# Designing a minibinder for RNA 2',3'-cyclic phosphodiesterase

The target is RNA 2',3'-cyclic phosphodiesterase from Propionibacteriaceae.

Target sequence: MGARMFTAVLPPADVVSELDALLEPRRDADPGLRWSRPEGWHVTTSFMSDVPSRAVDALVEYLGEVAAKAAPFPIRLEGGVAFPDAAQAKVLGLGISDGNGELARLSAGARSAASRAGAAADGARFVGHLTLARSRKGVQATRWIGVLDSFSGWSWQAAELCLVESLRMGRHYEVIERFSLGS

Starting binder: MTKEELYFLAKFTYKQFKEGEKSEGALSDEEIEALKRLVEFAKEQAEKAGEKKLVDLFKQMLRRIN

Predicted structure:
């Protein structure tokens, strides 16, 4: 059993601070939700449930090649999303209204890099979003979607692809490597 | 414990670990600590039984729980 890792674009500190400030007074309204820590917020591009230690050096090299071939791109975080649906949401988050094409290309490249390294990513279809909260049993999220839809949204220039290790059942993340896009 | 009991414990423990990871951060701190104790107990039983592959599996699980 190896390491649990993912690749992601991370929001800048000012976006994190503004979003956290909007969410902070509301978090306790629904005890069925477990909120992600703001410092762990990310837009996932690929997920690898089992990265053997021998694969890590190759994975880092191949992800660097993926990032070097990409260009920095505008990304916009906007709109409430819930999965699998708002009536029984297990994931509550914000959607991506700009940058999905570029994120999808990074996802495909990262999945290819993982396969080449012997650390195949899961087969899940790319759906761009930033997870804010989870529930094991699901919650009715229609009201939350309305709240999130009222947020004006955030744009920034995505300039890095990050490799991140997931620890403590998804409660803690450590950035392993940052790859500049177009470097 | 019997060999059959150890295999049931190992299978149950692995299932709880995978369910915990699938929750992707929805477990409380108390639930994570309970899972950690379950894996530690299963590792101890595998050690007593000389089941080296199971011990290695449980050690890797504990690393990921941390």
């Amino acid at each position: 059993m190896g390491a649990r890792m993912f690749t992601a674009v991370l929001p800048p500190a000012d976006v994190v601070s503004e979003l956290d400030a909007l969410l902070e007074p509301r978090r306790d309204a629904d005890p069925g939700l477990r909120w992600s820590r703001p410092e762990g917020w990310h837009v996932t591009t690929s997920f690898m449930s089992d990265v053997p230690s021998r694969a890590v050096d190759a994975l880092v090299e191949y992800l660097g090649e993926v990032a070097a071939k990409a260009a920095p791109f505008p990304i916009r975080l906007e709109g409430g999303v819930a999965f699998p649906d708002a009536a029984q949401a297990k994931v509550l988050g914000l959607g991506i209204s700009d940058g999905n094409g570029e994120l999808a290309r990074l996802s495909a490249g990262a999945r290819s890099a993982a396969s080449r390294a012997g650390a195949a990513a899961d087969g899940a279809r790319f759906v761009g979003h930033l997870t804010l909260a989870r529930s094991r049993k699901g919650v009715q999220a229609t009201r939350w979607i309305g709240v999130l839809d009222s947020f004006s949204g955030w744009s920034w220039q995505a300039a890095e692809l990050c490799l991140v290790e997931s620890l403590r059942m998804g409660r803690h993340y450590e950035v392993i490597e940052r790859f500049s896009l177009g470097s | 414990m019997t060999k059959e009991e150890l295999y049931f414990l190992a299978k149950f423990t692995y299932k709880q670990f995978k369910e915990g990871e699938k929750s992707e951060g929805a477990l409380s701190d108390e639930e994570i600590e309970a899972l950690k104790r379950l894996v530690e107990f299963a590792k101890e039983q595998a050690e007593k039984a000389g089941e080296k592959k199971l011990v290695d599996l449980f050690k890797q699980m504990l690393r990921r729980i941390n």

All structures, and all verdicts on whether a mutation strengthens, weakens or maintains binding, are computed rather than measured.

## Helix 1 and the adjoining loop

What happens when the binder takes Y14F, E21K and S23Q in helix 1, plus I65T in helix 3?

Result: Predicted affinity is much lower, so the starting binder remains the template, the best design so far and the base for new mutations. Binder E21 originally forms a salt bridge with target R4, and I65 rests against target M169. Lysine may repel that arginine, but this design cannot be placed reliably on the target, and no single mutation can be blamed.

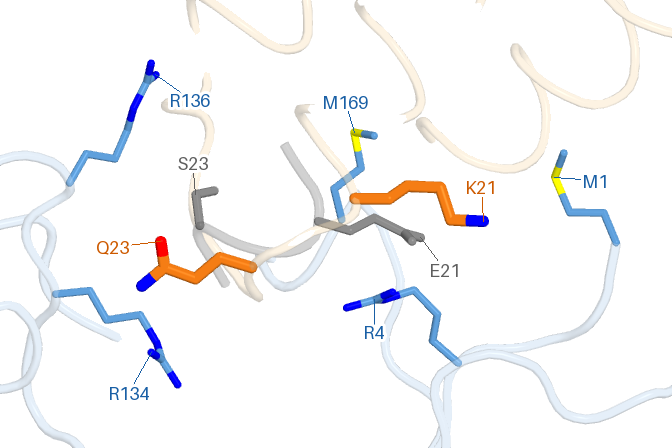
E21K and S23Q near target R4, R134, R136 and M169, with old side chains in gray, new ones in orange and target residues in blue. In every panel, a dashed line is a polar contact in that particular model; the text follows the consensus of the predictions, so the two can differ.

What does shortening an acidic loop residue with E24D do?

Result: The mutation is predicted to be helpful and enters the template. The glutamate forms salt bridges with target R4 and R134. Aspartate gives up R4 but keeps the salt bridge, backbone hydrogen bond and packing with R134. The shorter acid may fit this loop better, though the contacts alone do not explain the gain.

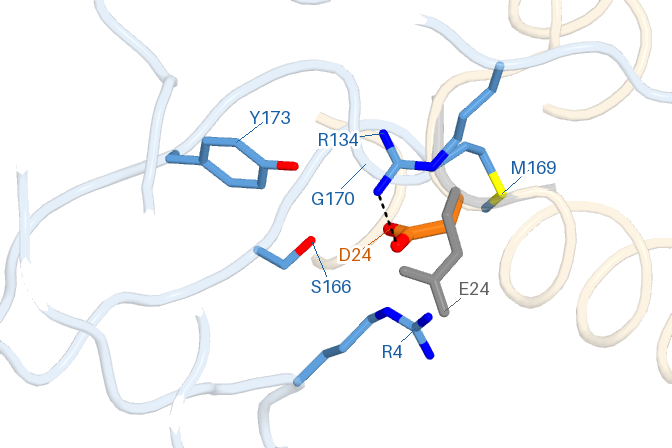
E24D with target R4, R134, S166 and M169.

How does the binder fare with G20Y, A26V, L35M and R64L, spread over the loop and all three helices?

Result: This set is predicted to be very harmful and is dropped. In the template, binder R64 lies against target M1 and hydrogen-bonds to the backbone of target G2, S49 and R168. Leucine has no polar side chain to offer, and tyrosine at position 20 could crowd target M169. Both explanations are tentative, since the mutations come together and yield no dependable binding arrangement.

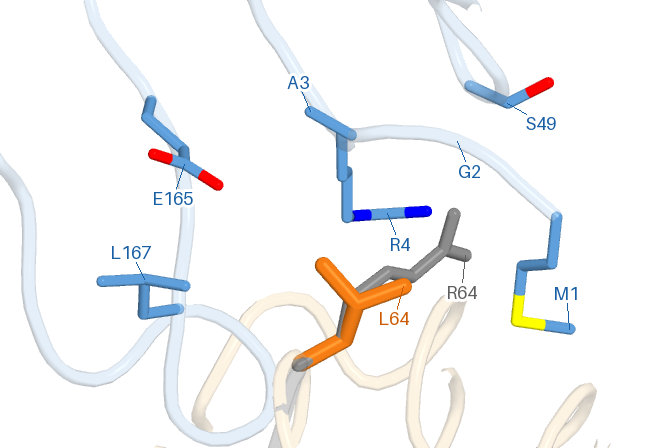
R64L, with the variant laid onto the earlier design's pose, near target M1, G2, R4 and S49.

What follows from G25L alone, in the loop?

Result: Predicted affinity falls sharply, and glycine stays. The backbone of binder G25 hydrogen-bonds directly to that of target M169, whereas the leucine design has no trustworthy placement. Glycine allows close approaches and backbone angles that other residues resist, and this loop probably depends on that freedom.

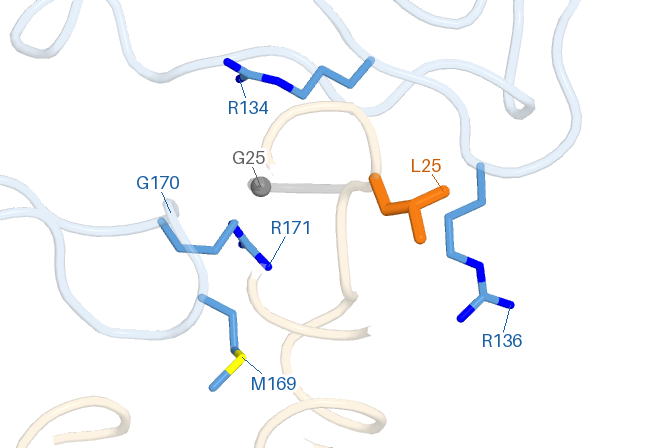
G25L, with the variant laid onto the earlier design's pose, beside target M169, G170 and R171.

What if helix 1 carries F8K and G20A?

Result: The pair is predicted to be harmful, leaving the template unchanged. Binder position 8 has no lasting contact with the target as either residue. A20 packs against target M169, which glycine only grazes, but binder L27 loses M169, L57 loses target M1, and R64 loses its backbone bond to target R168. Either mutation could be behind these losses.

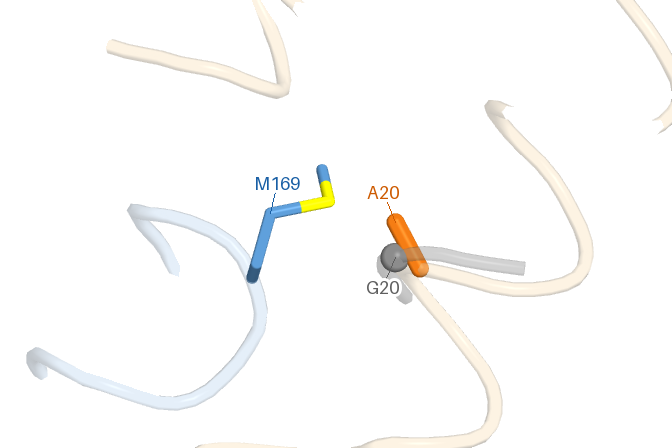
G20A next to target M169.

How do S23Y in helix 1 and D29K in helix 2 affect binding?

Result: Predicted affinity is lower, and neither is kept. The tyrosine settles against target R134, which serine scarcely reaches. However, reversing the charge at binder position 29 removes salt bridges to target R168 and R171, and binder G25 loses its bond to target M169. An acid plausibly suits these arginines better, although D29K is not tested alone.

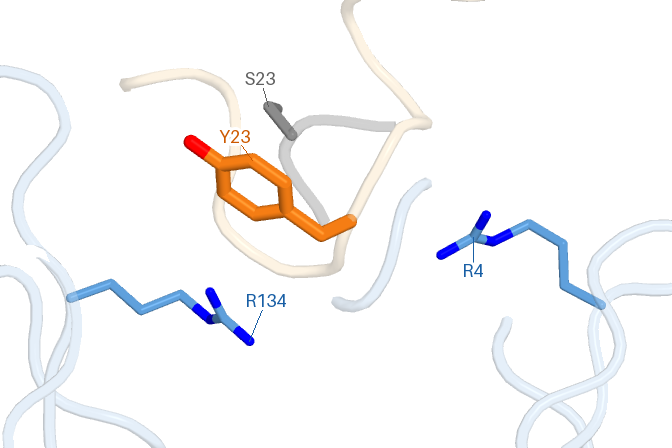
S23Y, with the old binder laid onto the new pose, near target R4 and R134.

## Around target M1 and M169

What is the effect of F17I in helix 1?

Result: It is predicted to be harmful, so the template retains phenylalanine. Binder F17 touches target M1 and M169, while isoleucine reaches only M1. The loop also rearranges its contacts, with D24 losing its backbone bond to target R134. The aromatic ring seems to span the methionines in a way that a shorter, branched side chain cannot.

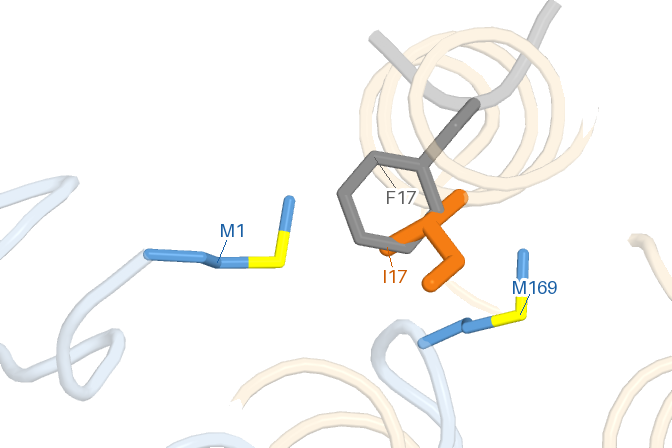
F17I with target M1 and M169.

What comes of pairing T13V in helix 1 with Q60E in helix 3?

Result: Predicted affinity is higher, and both mutations are carried forward. Binder position 13 makes no consistent target contact before or after, and position 60 lies against target M1 either way, so the contacts do not explain the improvement. Extra negative charge may suit this arginine-rich site, but valine could also contribute.

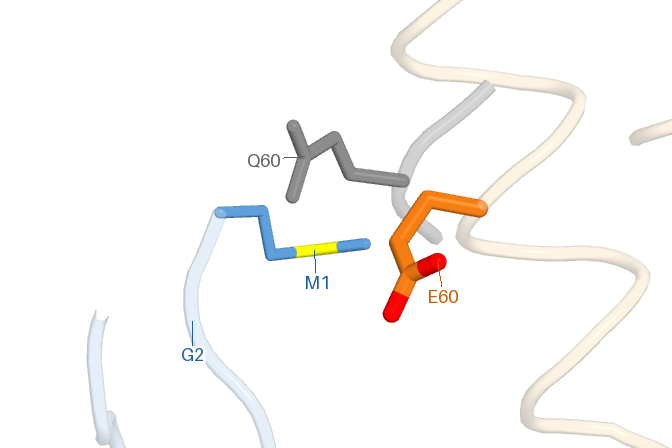
Q60E beside target M1 and G2.

## The loop and the target's arginines

How does a design with D24F and L27F in the loop, and R63K and I65L in helix 3, compare?

Result: Its predicted affinity is far lower, and the template stands. Binder F24 gains packing on target F47 but cannot form the salt bridge to R134, and K63 loses the arginine's pairing with target E165. L65 still touches target M169, yet binder positions 21, 27, 32 and 35 all stop packing there. Lost charge pairs and a looser grip on M169 may together account for the drop.

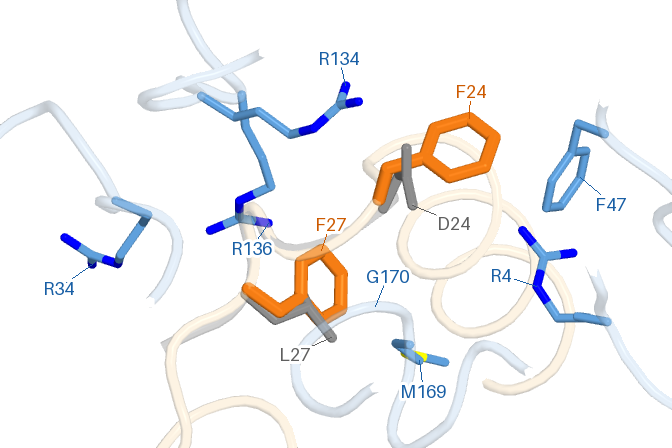
D24F and L27F among target F47, R134, R136 and M169.

What about G20A and S23M in helix 1, A26L in the loop and I65A in helix 3?

Result: Together they are predicted to be helpful, and this design becomes the template. Binder A20 and M23 turn glancing contacts into packing on target M169 and R136, respectively. L26 keeps alanine's contact with target R134 and R136, adds S135, and makes backbone hydrogen bonds to R34 and R136. A65 trades packing on target M169 for a backbone bond to R168.

Arginine has a hydrocarbon stem that nonpolar side chains can cover, which may favor M23 and L26. Still, the credit belongs to the group, and G20A also appears in the less favorable design with F8K.

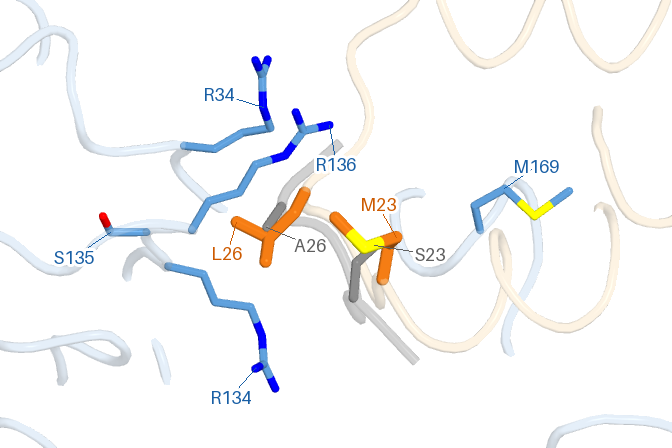
A26L and S23M with target R34, R134, S135 and R136.

What does adding an acid to the loop through L27E do?

Result: It is predicted to be strongly harmful, and leucine stays. Binder E27 gains a salt bridge to target R136 and keeps the backbone bond to R171, but gives up leucine's packing on M169. The binder shifts, with Y14 and F17 leaving target M1 and A20 leaving M169. A new charge pair apparently cannot replace the nonpolar contact here.

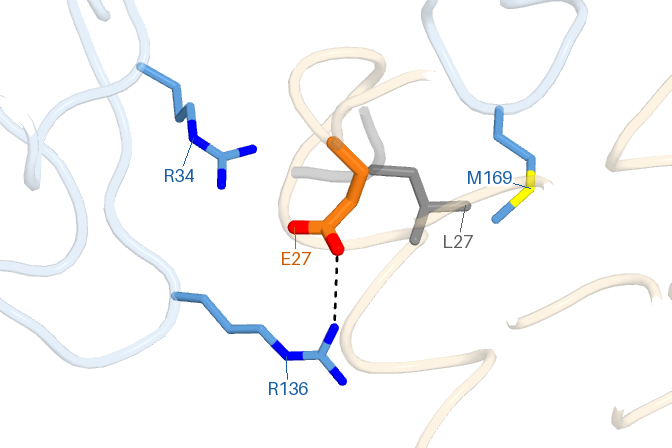
L27E near target R34, R136 and M169.

How does the binder respond to E21L in helix 1 with L27V in the loop?

Result: Predicted affinity is lower, so both are discarded. Binder L21 still packs against target R4 and M169 but lacks the backbone bond to R4. V27 loses leucine's packing on target M169 and its backbone bond to R171, and merely brushes R136 and R171. Valine may be too short, though its effect cannot be separated from that of E21L.

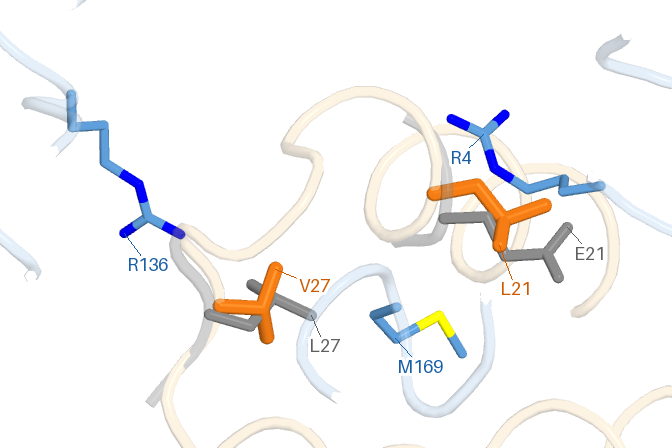
E21L and L27V with target R4, R136 and M169.

## Acidic positions across the interface

What happens with E31F in helix 2?

Result: The mutation is predicted to be harmless but offers no clear gain, so the template keeps E31. The glutamate's salt bridge to target R136 disappears, and phenylalanine finds no stable target partner. That bridge appears dispensable, perhaps because water competes well for such charged groups.

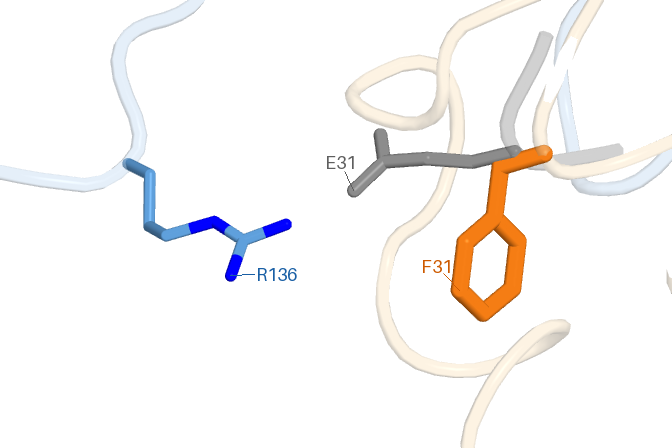
E31F beside target R136.

How does E60P in helix 3 turn out?

Result: Predicted affinity is much lower, and E60 is retained. Proline touches target M1 just as glutamate does, but binder L57 loses M1, A20 loses target M169, and A65 loses its backbone bond to target R168. Proline lacks the amide hydrogen needed for helical bonding, so it probably distorts helix 3.

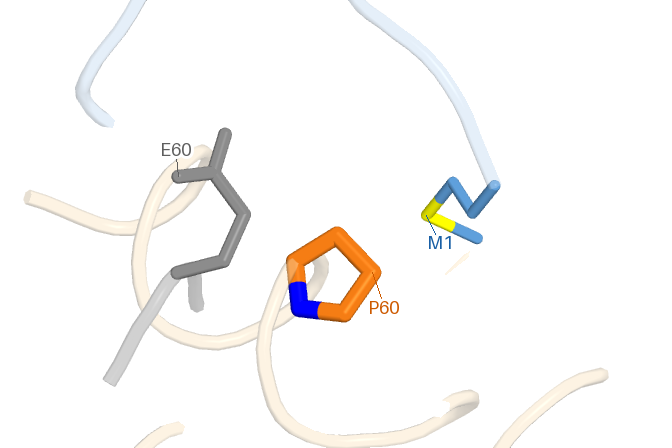
E60P next to target M1.

What does restoring the longer loop acid with D24E do to this template?

Result: Predicted affinity is about the same, and D24 stays. Glutamate exchanges aspartate's salt bridge and backbone bond with target R134 for packing on R134 and a salt bridge to target R4. The earlier advantage of aspartate therefore seems to depend on the surrounding sequence.

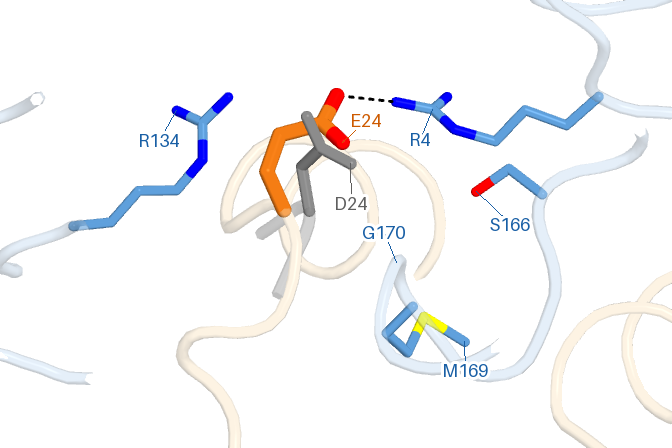
D24E with target R4, R134, S166 and M169.

## The whole interface

The best design carries T13V, G20A, S23M, E24D, A26L, Q60E and I65A. Its predicted affinity is far higher than the starting binder's, and its interface is modelled with confidence.

Final binder: MTKEELYFLAKFVYKQFKEAEKMDGLLSDEEIEALKRLVEFAKEQAEKAGEKKLVDLFKEMLRRAN

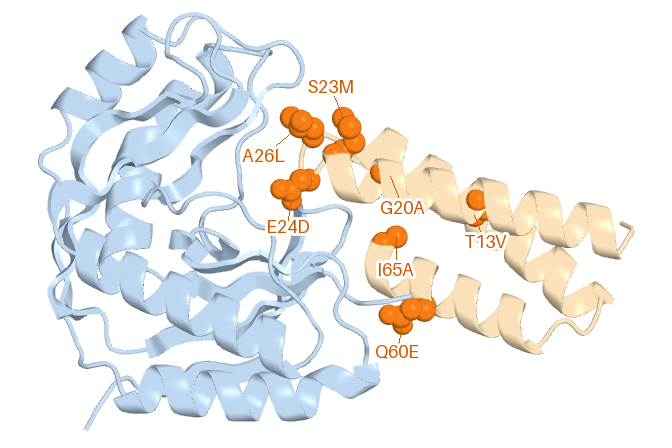
The final complex, with the target in pale blue, the binder in pale orange and side chains that differ from the start as orange spheres.

The predictions favor a binder that surrounds target M1 and M169 with nonpolar side chains. Single mutations give the clearest support to an aromatic F17 touching both methionines, a leucine at 27 against M169, and a glycine at 25 whose backbone bonds to M169. Binder A20, I32 and L35 add packing on M169, while Y14, L57 and M61 cover M1.

Around this core, the favored design matches the target's charges. Binder D29 pairs with target R168 and R171, E33 with R168, and R63 with target E165, while position 24 accepts either acid. Binder E21 lies against target R4, R64 bonds to the target's backbone, and M23 and L26 cover target R136, although these positions are only tested in groups.

The predictions argue against bulk at binder position 25, an acid at 27, isoleucine in place of the ring at 17, and proline at 60. With less certainty, they also disfavor lysine at 21 or 29 and either a smaller or a bulkier replacement for L27.